# Design review: an antibody Fv against an Enterococcus protein

The target was an immunoglobulin-like domain-containing protein from Enterococcus.

Target sequence: MLEAYGAVLPNEYTIGESYITGKYIGGVAKARIAINGTPQALGGTFDSGLFKYYVGANKIKIDDQVTMTAYDINNRVLESNKSIVVRNNKVGEIDG

Starting Fv, numbered sequentially along each chain: VH: QVQLQQSGPGLVKPSQTLSLTCAISGDSITSTGALWNWIRQSPSRGLEWLGRIDLGENPINDYALSVKSRITINPDTSKNQFSLQLNSVTPEDTAVYYCARQNTSKKASIDIWGQGTLVTVSS VL: DIQMTQSPSSLSASVGDRVTITCRASQTIKKVLAWYQQKPGKAPKLLIYAASKLHSGVPSRFSGSGSGTDFTLTISSLQPEDFATYYCQQNAGMPTFGQGTKVEIK

Computed backbone of the complex, before any changes:
Amino acid sequence: MLEAYGAVLPNEYTIGESYITGKYIGGVAKARIAINGTPQALGGTFDSGLFKYYVGANKIKIDDQVTMTAYDINNRVLESNKSIVVRNNKVGEIDG
Amino acid sequence: QVQLQQSGPGLVKPSQTLSLTCAISGDSITSTGALWNWIRQSPSRGLEWLGRIDLGENPINDYALSVKSRITINPDTSKNQFSLQLNSVTPEDTAVYYCARQNTSKKASIDIWGQGTLVTVSS
Amino acid sequence: DIQMTQSPSSLSASVGDRVTITCRASQTIKKVLAWYQQKPGKAPKLLIYAASKLHSGVPSRFSGSGSGTDFTLTISSLQPEDFATYYCQQNAGMPTFGQGTKVEIK
């Protein structure tokens, strides 16, 4: 029995960015984040080992728990609960 | 008042398919604030989340990695019900199975549980 | 996946005792944690969500605290109806549960 493989390697997300970005391996075709446990839209663009997942500039807040789940083209889960590190722009200067 | 009522056989032979149904009253299966889950409990594994359906704005089935090759959860919106099918069962699948509502307004906590169905996998 | 480890696995206590149960996540879940109570032969019931918020109808002797990886459920004065098994659950994504803590009468 063949079992599909795939994983995402997200970059840290900076507050105000429109996309979560990163690398991926294997058969990842789609992703979905959960913000404080609430699942968001299934989507993302996966090409040549790099991905972008749209979130919009104002959806994620600094204190949110954000996780990503990776899916193959048939919507089967390849990796779950991948934590996304959320950061502000600069250390030592607190901007909202 | 929201209630979840489970039905289905309590005995399944190895290699066969486990099938259960969860009927929803007091809420709609298509409610945008709810995710509909199956969870099981056994002495050896404790509480184990199996999967869920979300029929809101972004429909998708999420399945636990441990069972993803064997599990299907289907809605029946006309009956306000959802089902669990777990293929190719072994005695390790013996457990009490629960359907459950995950409430997005409570940080996706599970606020309503079905009554539980003991399913024994034995020859 | 995110593993949840509860401590202790069981404890014995008397009516009126202060009981503390802990739960540790294998990675940060910030405050996205729930506590459940389960009595024999019954389904679990939600007690606490978002680490510290009481679910509707839960007595105020129950409280939750913590953030990140370390969480605590406290029963300030144990009542006869509180003898049960307690579970934590992360729900920051695809849910996982702790192994449970059984609270028994001494």

All structures and binding changes described here were computed predictions, not measurements.

## Heavy-chain CDR-H2

The heavy-chain I60->T substitution reduced predicted affinity relative to the starting design, which remained the parent. I60 had rested against target R32, L42 and Y71, whereas the variant could not be placed with confidence. Threonine is smaller and more polar than isoleucine, so it probably covered the nonpolar parts of those side chains less well.

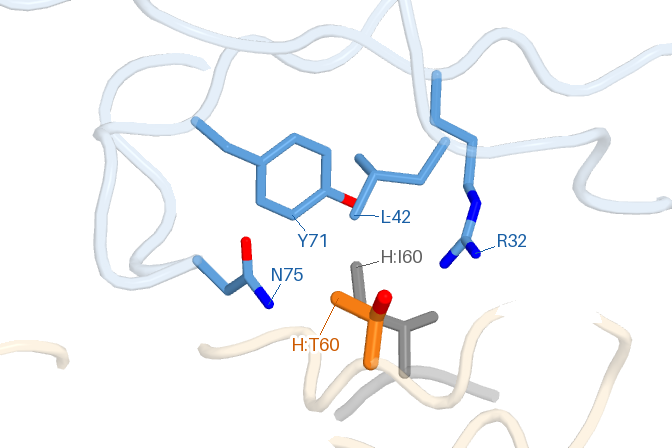
Heavy-chain I60->T, with the old side chain in gray, the new one in orange, and target R32, L42, Y71 and N75 in blue. Here and below, any dashes link polar atoms that lie close in one sampled model; the discussion ignores those that don't recur across predictions.

For heavy-chain R52->Y, computed binding went down sharply. R52 had only grazed target P39, and the variant gave no reliable complex, so direct contacts did not explain the size of the loss. The arginine may have supported the surrounding binder loops.

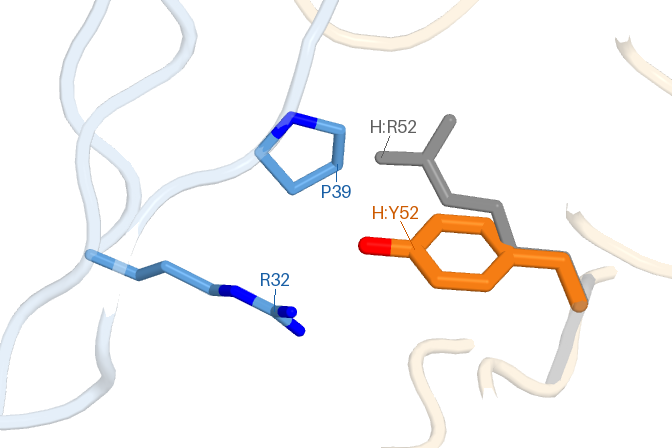
Heavy-chain R52->Y, overlaid on the parent's pose near target R32 and P39.

## The light-chain loops and their heavy-chain neighbors

The light-chain G93->F variant was predicted to bind far more loosely. G93, in CDR-L3, had lain lightly against target A34, G37, T67 and N81. No dependable arrangement emerged with phenylalanine, suggesting that the loop ran too close to the target to admit an aromatic ring.

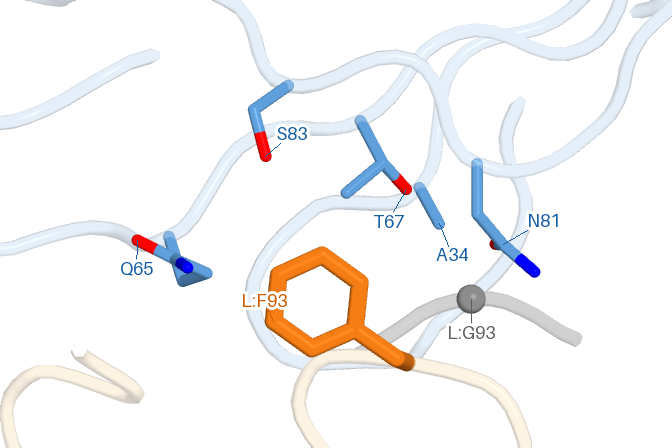
Light-chain G93->F beside target A34, Q65, T67, N81 and S83.

With heavy-chain T104->S and light-chain I29->Y, the modelled complex seemed about as tightly bound, and the parent was retained. Lacking threonine's methyl group, S104 only brushed target T38, where T104 had packed. Y29 leaned more fully on target Q65 than I29 had. Nearby, light-chain K30 exchanged its packing on Q65 for a backbone hydrogen bond, and light-chain T28 lost its own bond to that residue. These small gains and losses may have cancelled.

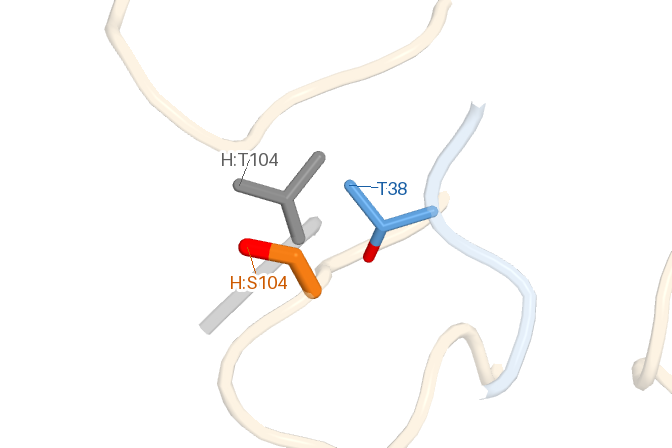
Heavy-chain T104->S next to target T38.

According to the structural model, light-chain N91->S and M94->W together greatly increased binding, and this variant became the parent. S91, like N91, only skimmed target N36 and G37. M94 had packed against target T69, V77 and S80 and made a backbone hydrogen bond to N81, while W94 lay against S80 and N81. Heavy-chain I60 lost its contact with target L42, and heavy-chain L65 and K68 lost theirs with target V77.

The contacts alone did not explain the gain. The broad indole ring may have suited the strand surface around target S80, but neither mutation was tested alone.

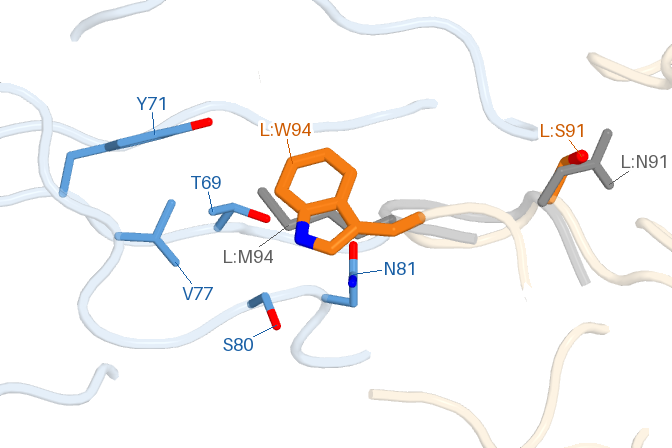
Light-chain M94->W and N91->S, with target T69, Y71, V77, S80 and N81.

The light-chain Q27->A and A92->R pair seemed to hurt predicted binding badly. In the parent, Q27 had made only glancing contact with target N81 and S83, while A92 had formed a backbone hydrogen bond to target T67. The variant had no trustworthy placement. A long, charged arginine could have pushed CDR-L3 away from that bond, although its effect could not be separated from the loss of Q27.

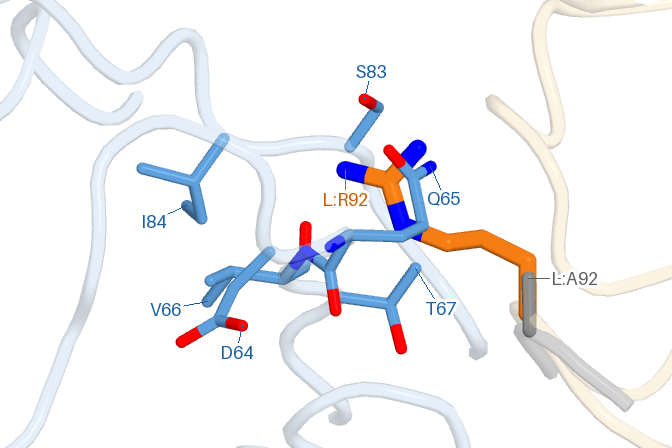
Light-chain A92->R, superposed on the parent's pose near target D64, Q65, T67 and S83.

Combining heavy-chain I60->V with the light-chain reversion W94->M reduced predicted affinity. In this parent, I60 had touched target R32, Y71 and N75, but the shorter valine reached only R32. M94 recovered packing on target V77 and its backbone bond to N81, while staying against S80. The heavy-chain L65 and K68 contacts with V77 also returned, as did a hydrogen bond from light-chain D1 to N81. Restoring those contacts was not enough, and either mutation could have caused the decline.

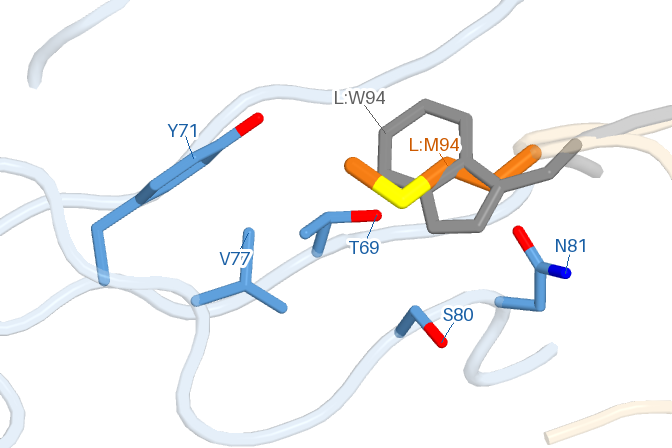
Light-chain W94->M among target T69, Y71, V77, S80 and N81.

## The heavy chain at target R32 and the N36–P39 loop

For heavy-chain A108->T, computed binding went up, and the mutation joined light-chain S91 and W94 in the parent. A108, in CDR-H3, had rested on target G37. Threonine kept that contact, added packing against T38 and hydrogen-bonded to the backbone of N36, although light-chain V32 lost contact with target Q65. A compact side chain carrying both a hydroxyl and a methyl group appeared well matched to this loop's exposed backbone.

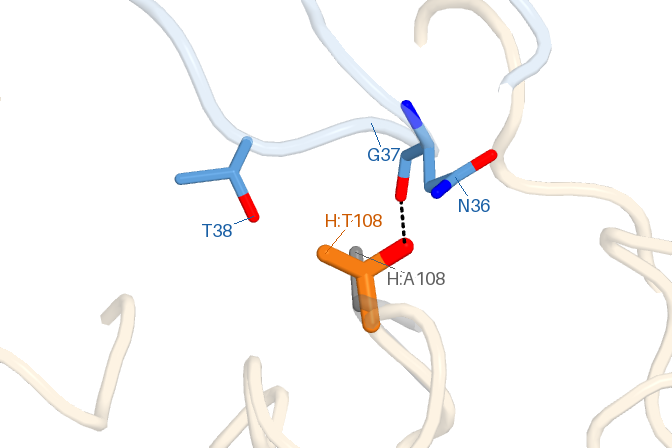
Heavy-chain A108->T against target N36, G37 and T38.

The heavy-chain I60->H variant was predicted to bind more loosely. Here I60 had made a backbone hydrogen bond to target R32 and packed against L42 and N75. Histidine sat against target R32 and P39 instead, and light-chain V32 regained its contact with target Q65. The flat, polar ring was probably a poorer fit for the surface that isoleucine had covered.

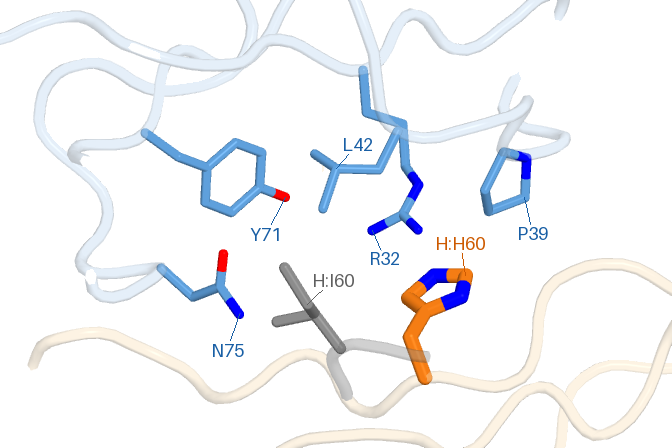
Heavy-chain I60->H with target R32, P39, L42, Y71 and N75.

With heavy-chain R52->V, the modelled complex seemed far more loosely bound. R52 had been at the fringe of target G37 and P39, yet the valine variant found no convincing binding position. Since an aromatic and a small aliphatic replacement had both fared badly, arginine's charge or reach may have mattered in a way the target contacts did not reveal.

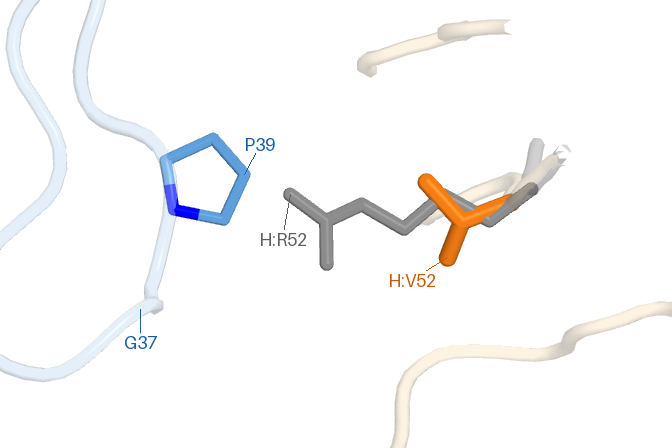
Heavy-chain R52->V, overlaid on the parent's pose near target G37 and P39.

In the prediction, heavy-chain I60->H with S109->A left binding essentially unaffected, and neither mutation was kept. H60 again packed on target R32 and P39 in place of isoleucine's contacts. Neither serine nor alanine at heavy-chain position 109 touched the target consistently. Because I60->H alone had weakened predicted binding on this same parent, S109->A may have compensated indirectly, perhaps through the shape of CDR-H3.

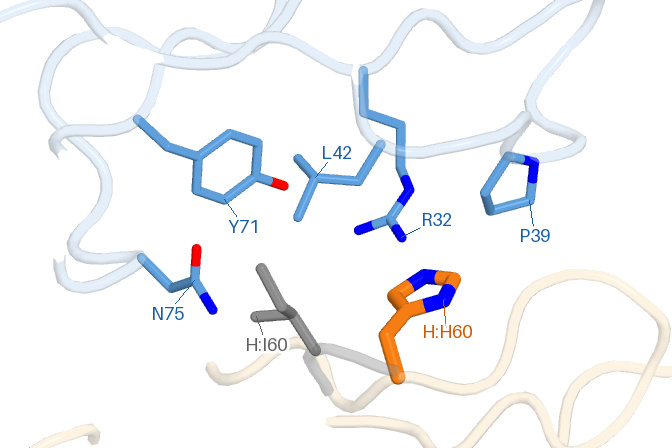
Heavy-chain I60->H in the paired variant, with target R32, P39, L42, Y71 and N75.

The heavy-chain L35->V and T104->S pair seemed to hurt modelled binding severely. L35, in CDR-H1, had packed on target P39 and T104 on the adjacent T38, and trimming both left the complex poorly defined. T104->S had been tolerated earlier, which cast suspicion on the shorter valine. That earlier variant had a different parent and partner mutation, however, so the cause remained uncertain.

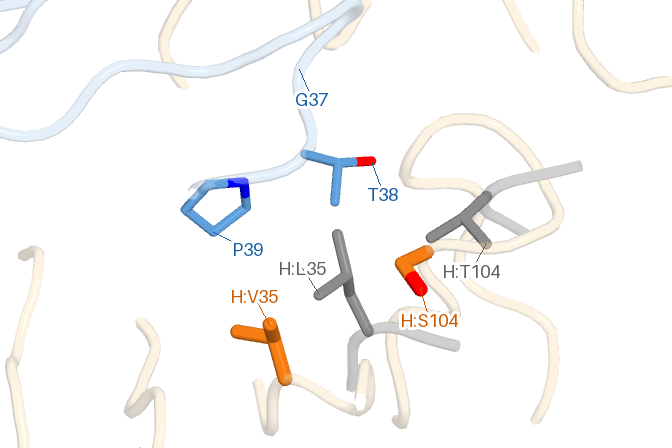
Heavy-chain L35->V and T104->S along target G37, T38 and P39.

The heavy-chain T108->L substitution greatly reduced predicted affinity. T108 had bonded to the backbone of target N36 while fitting against G37 and T38, and the leucine variant could not be positioned reliably. Leucine lacks the hydroxyl, but so did the original alanine, so extra bulk probably contributed as well.

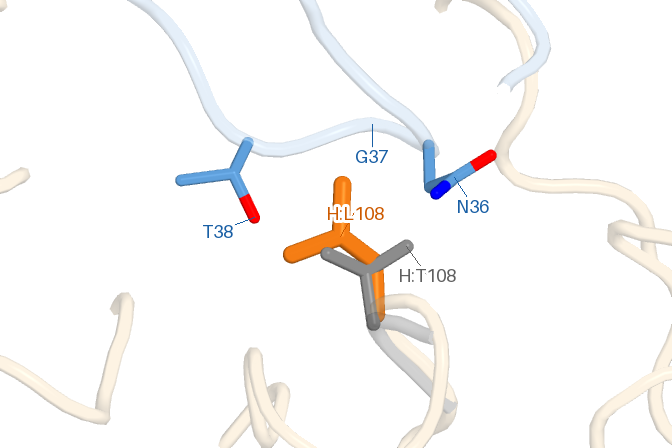
Heavy-chain T108->L, superposed on the parent's pose at target N36, G37 and T38.

## Light-chain CDR-L1 and the target I62–Q65 loop

For light-chain K30->Y, computed binding fell steeply. K30 had hydrogen-bonded to the backbone of target I62 and D64 and lain along D64 and Q65. No credible complex was obtained with tyrosine. Lysine's flexible chain and terminal amino group suit a cluster of backbone carbonyls, an arrangement that a rigid phenol probably could not reproduce.

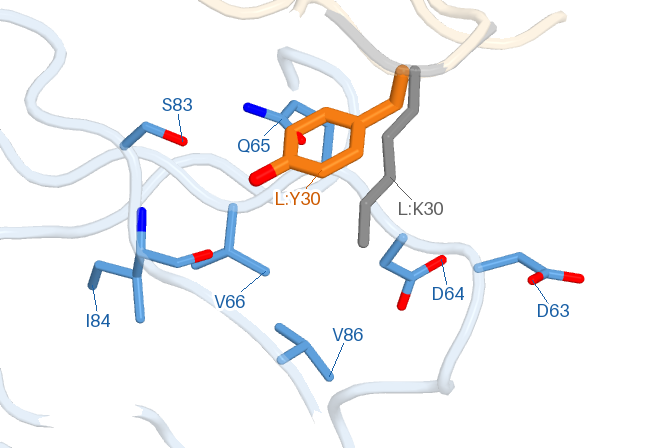
Light-chain K30->Y, overlaid on the parent's pose near target D63, D64, Q65 and V86.

The light-chain I29->L variant was predicted to bind much like the parent and was not carried forward. Both isomers made only marginal contact with target Q65. The neighboring light-chain K30 gained a backbone hydrogen bond to Q65 and lost its packing on target D64. Together with the earlier tyrosine variant, this suggested some freedom among hydrophobic side chains at position 29.

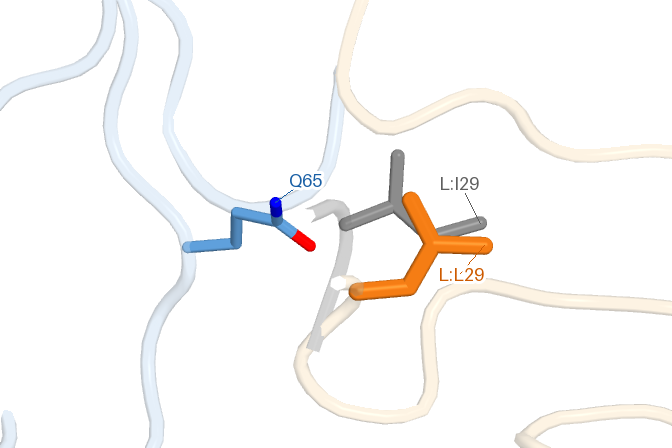
Light-chain I29->L beside target Q65.

## CDR-H3, CDR-H1 and CDR-L3

With heavy-chain T108->I, the modelled complex seemed much more loosely bound. Threonine's fit against target N36, G37 and T38 gave way to an uncertain placement. Isoleucine retains the beta branch but replaces the hydroxyl with an ethyl group, so branching alone appeared insufficient. As with leucine, added size and loss of the hydrogen bond were the likely causes.

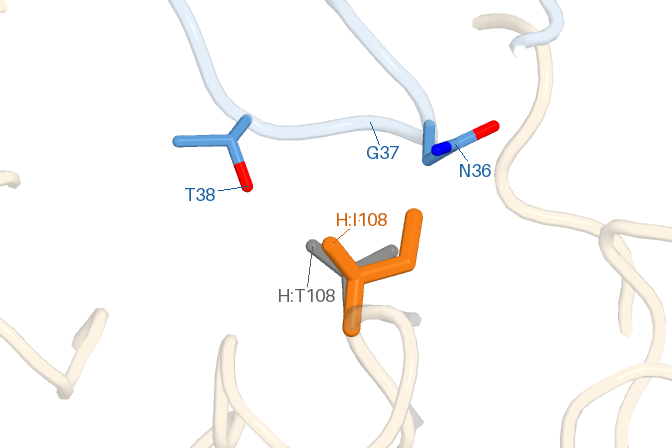
Heavy-chain T108->I, laid onto the parent's pose at target N36, G37 and T38.

According to the structural model, heavy-chain L35->S with T108->Q greatly decreased binding. L35 had covered target P39 and T108 had engaged N36 through T38, but the variant's geometry was too doubtful to assign contacts. Serine offers little nonpolar surface to a proline ring, and glutamine, though able to hydrogen-bond, may have been too long. Either or both could have been responsible.

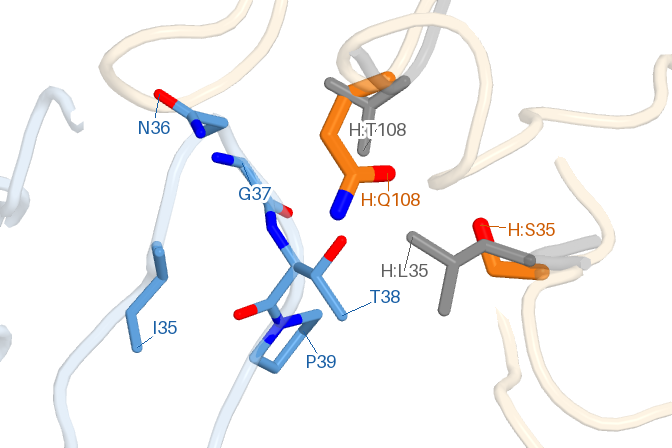
Heavy-chain T108->Q and L35->S, overlaid on the parent's pose along target I35 through P39.

The light-chain S91->G and G93->L pair seemed to hurt predicted binding heavily. S91 had sat lightly by target N36 and G37, and G93 by T67 and N81, whereas the variant yielded no well-defined complex. The result echoed G93->F and was consistent with crowding at position 93, though a glycine at 91 might also have made CDR-L3 too flexible.

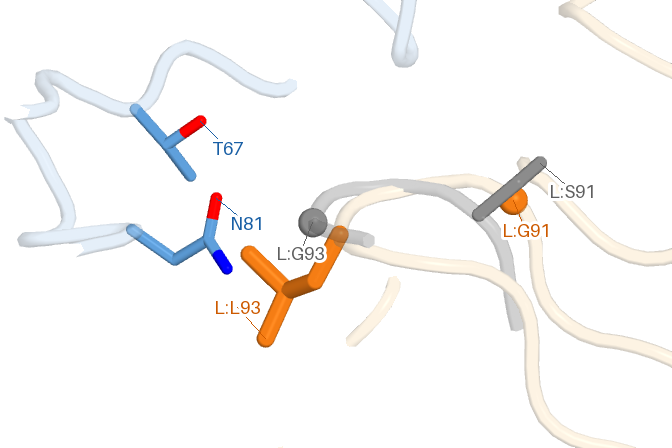
Light-chain G93->L and S91->G, with target T67 and N81.

## The interface as a whole

The best design carried heavy-chain A108->T and light-chain N91->S and M94->W. Its predicted binding was far better than that of the starting Fv, although the interface was modelled with only moderate confidence.

Final sequence: VH: QVQLQQSGPGLVKPSQTLSLTCAISGDSITSTGALWNWIRQSPSRGLEWLGRIDLGENPINDYALSVKSRITINPDTSKNQFSLQLNSVTPEDTAVYYCARQNTSKKTSIDIWGQGTLVTVSS VL: DIQMTQSPSSLSASVGDRVTITCRASQTIKKVLAWYQQKPGKAPKLLIYAASKLHSGVPSRFSGSGSGTDFTLTISSLQPEDFATYYCQQSAGWPTFGQGTKVEIK

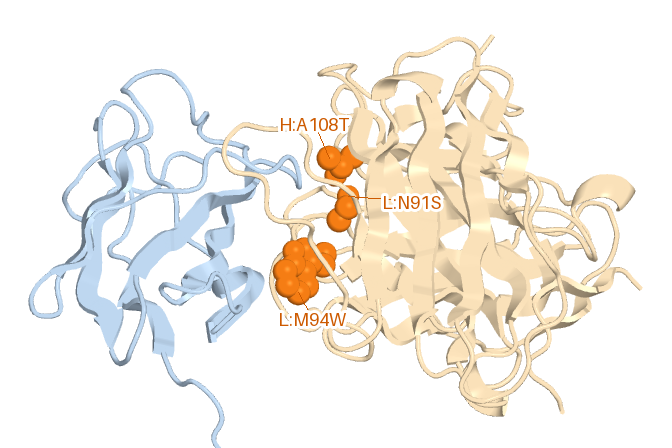
The whole final complex, with the target in pale blue, the binder in pale orange and the side chains that differed from the start as orange spheres.

On the heavy chain, the predictions favored a small hydrogen-bonding side chain at position 108, facing target N36 through T38. Threonine outperformed alanine, and every variant with something larger fared badly. They favored isoleucine at 60 over threonine or histidine alone, and arginine at 52 despite its slight contact. Nonpolar packing by L35 and T104 on target P39 and T38 appeared worth preserving. The acidic heavy-chain D54 and D62 formed salt bridges with target R32 but were never varied.

On the light chain, the predictions favored lysine at 30 for the backbone of target I62 and D64. They also favored S91 paired with an aromatic W94, which in the final design lay against target V77 and S80. Small residues seemed preferable between them, with A92 making a backbone bond to target T67 and G93 apparently allowing a close approach, while position 29 was more permissive. The changes most clearly disfavored were added bulk at light-chain 93 or heavy-chain 108, and replacement of light-chain K30 or heavy-chain R52.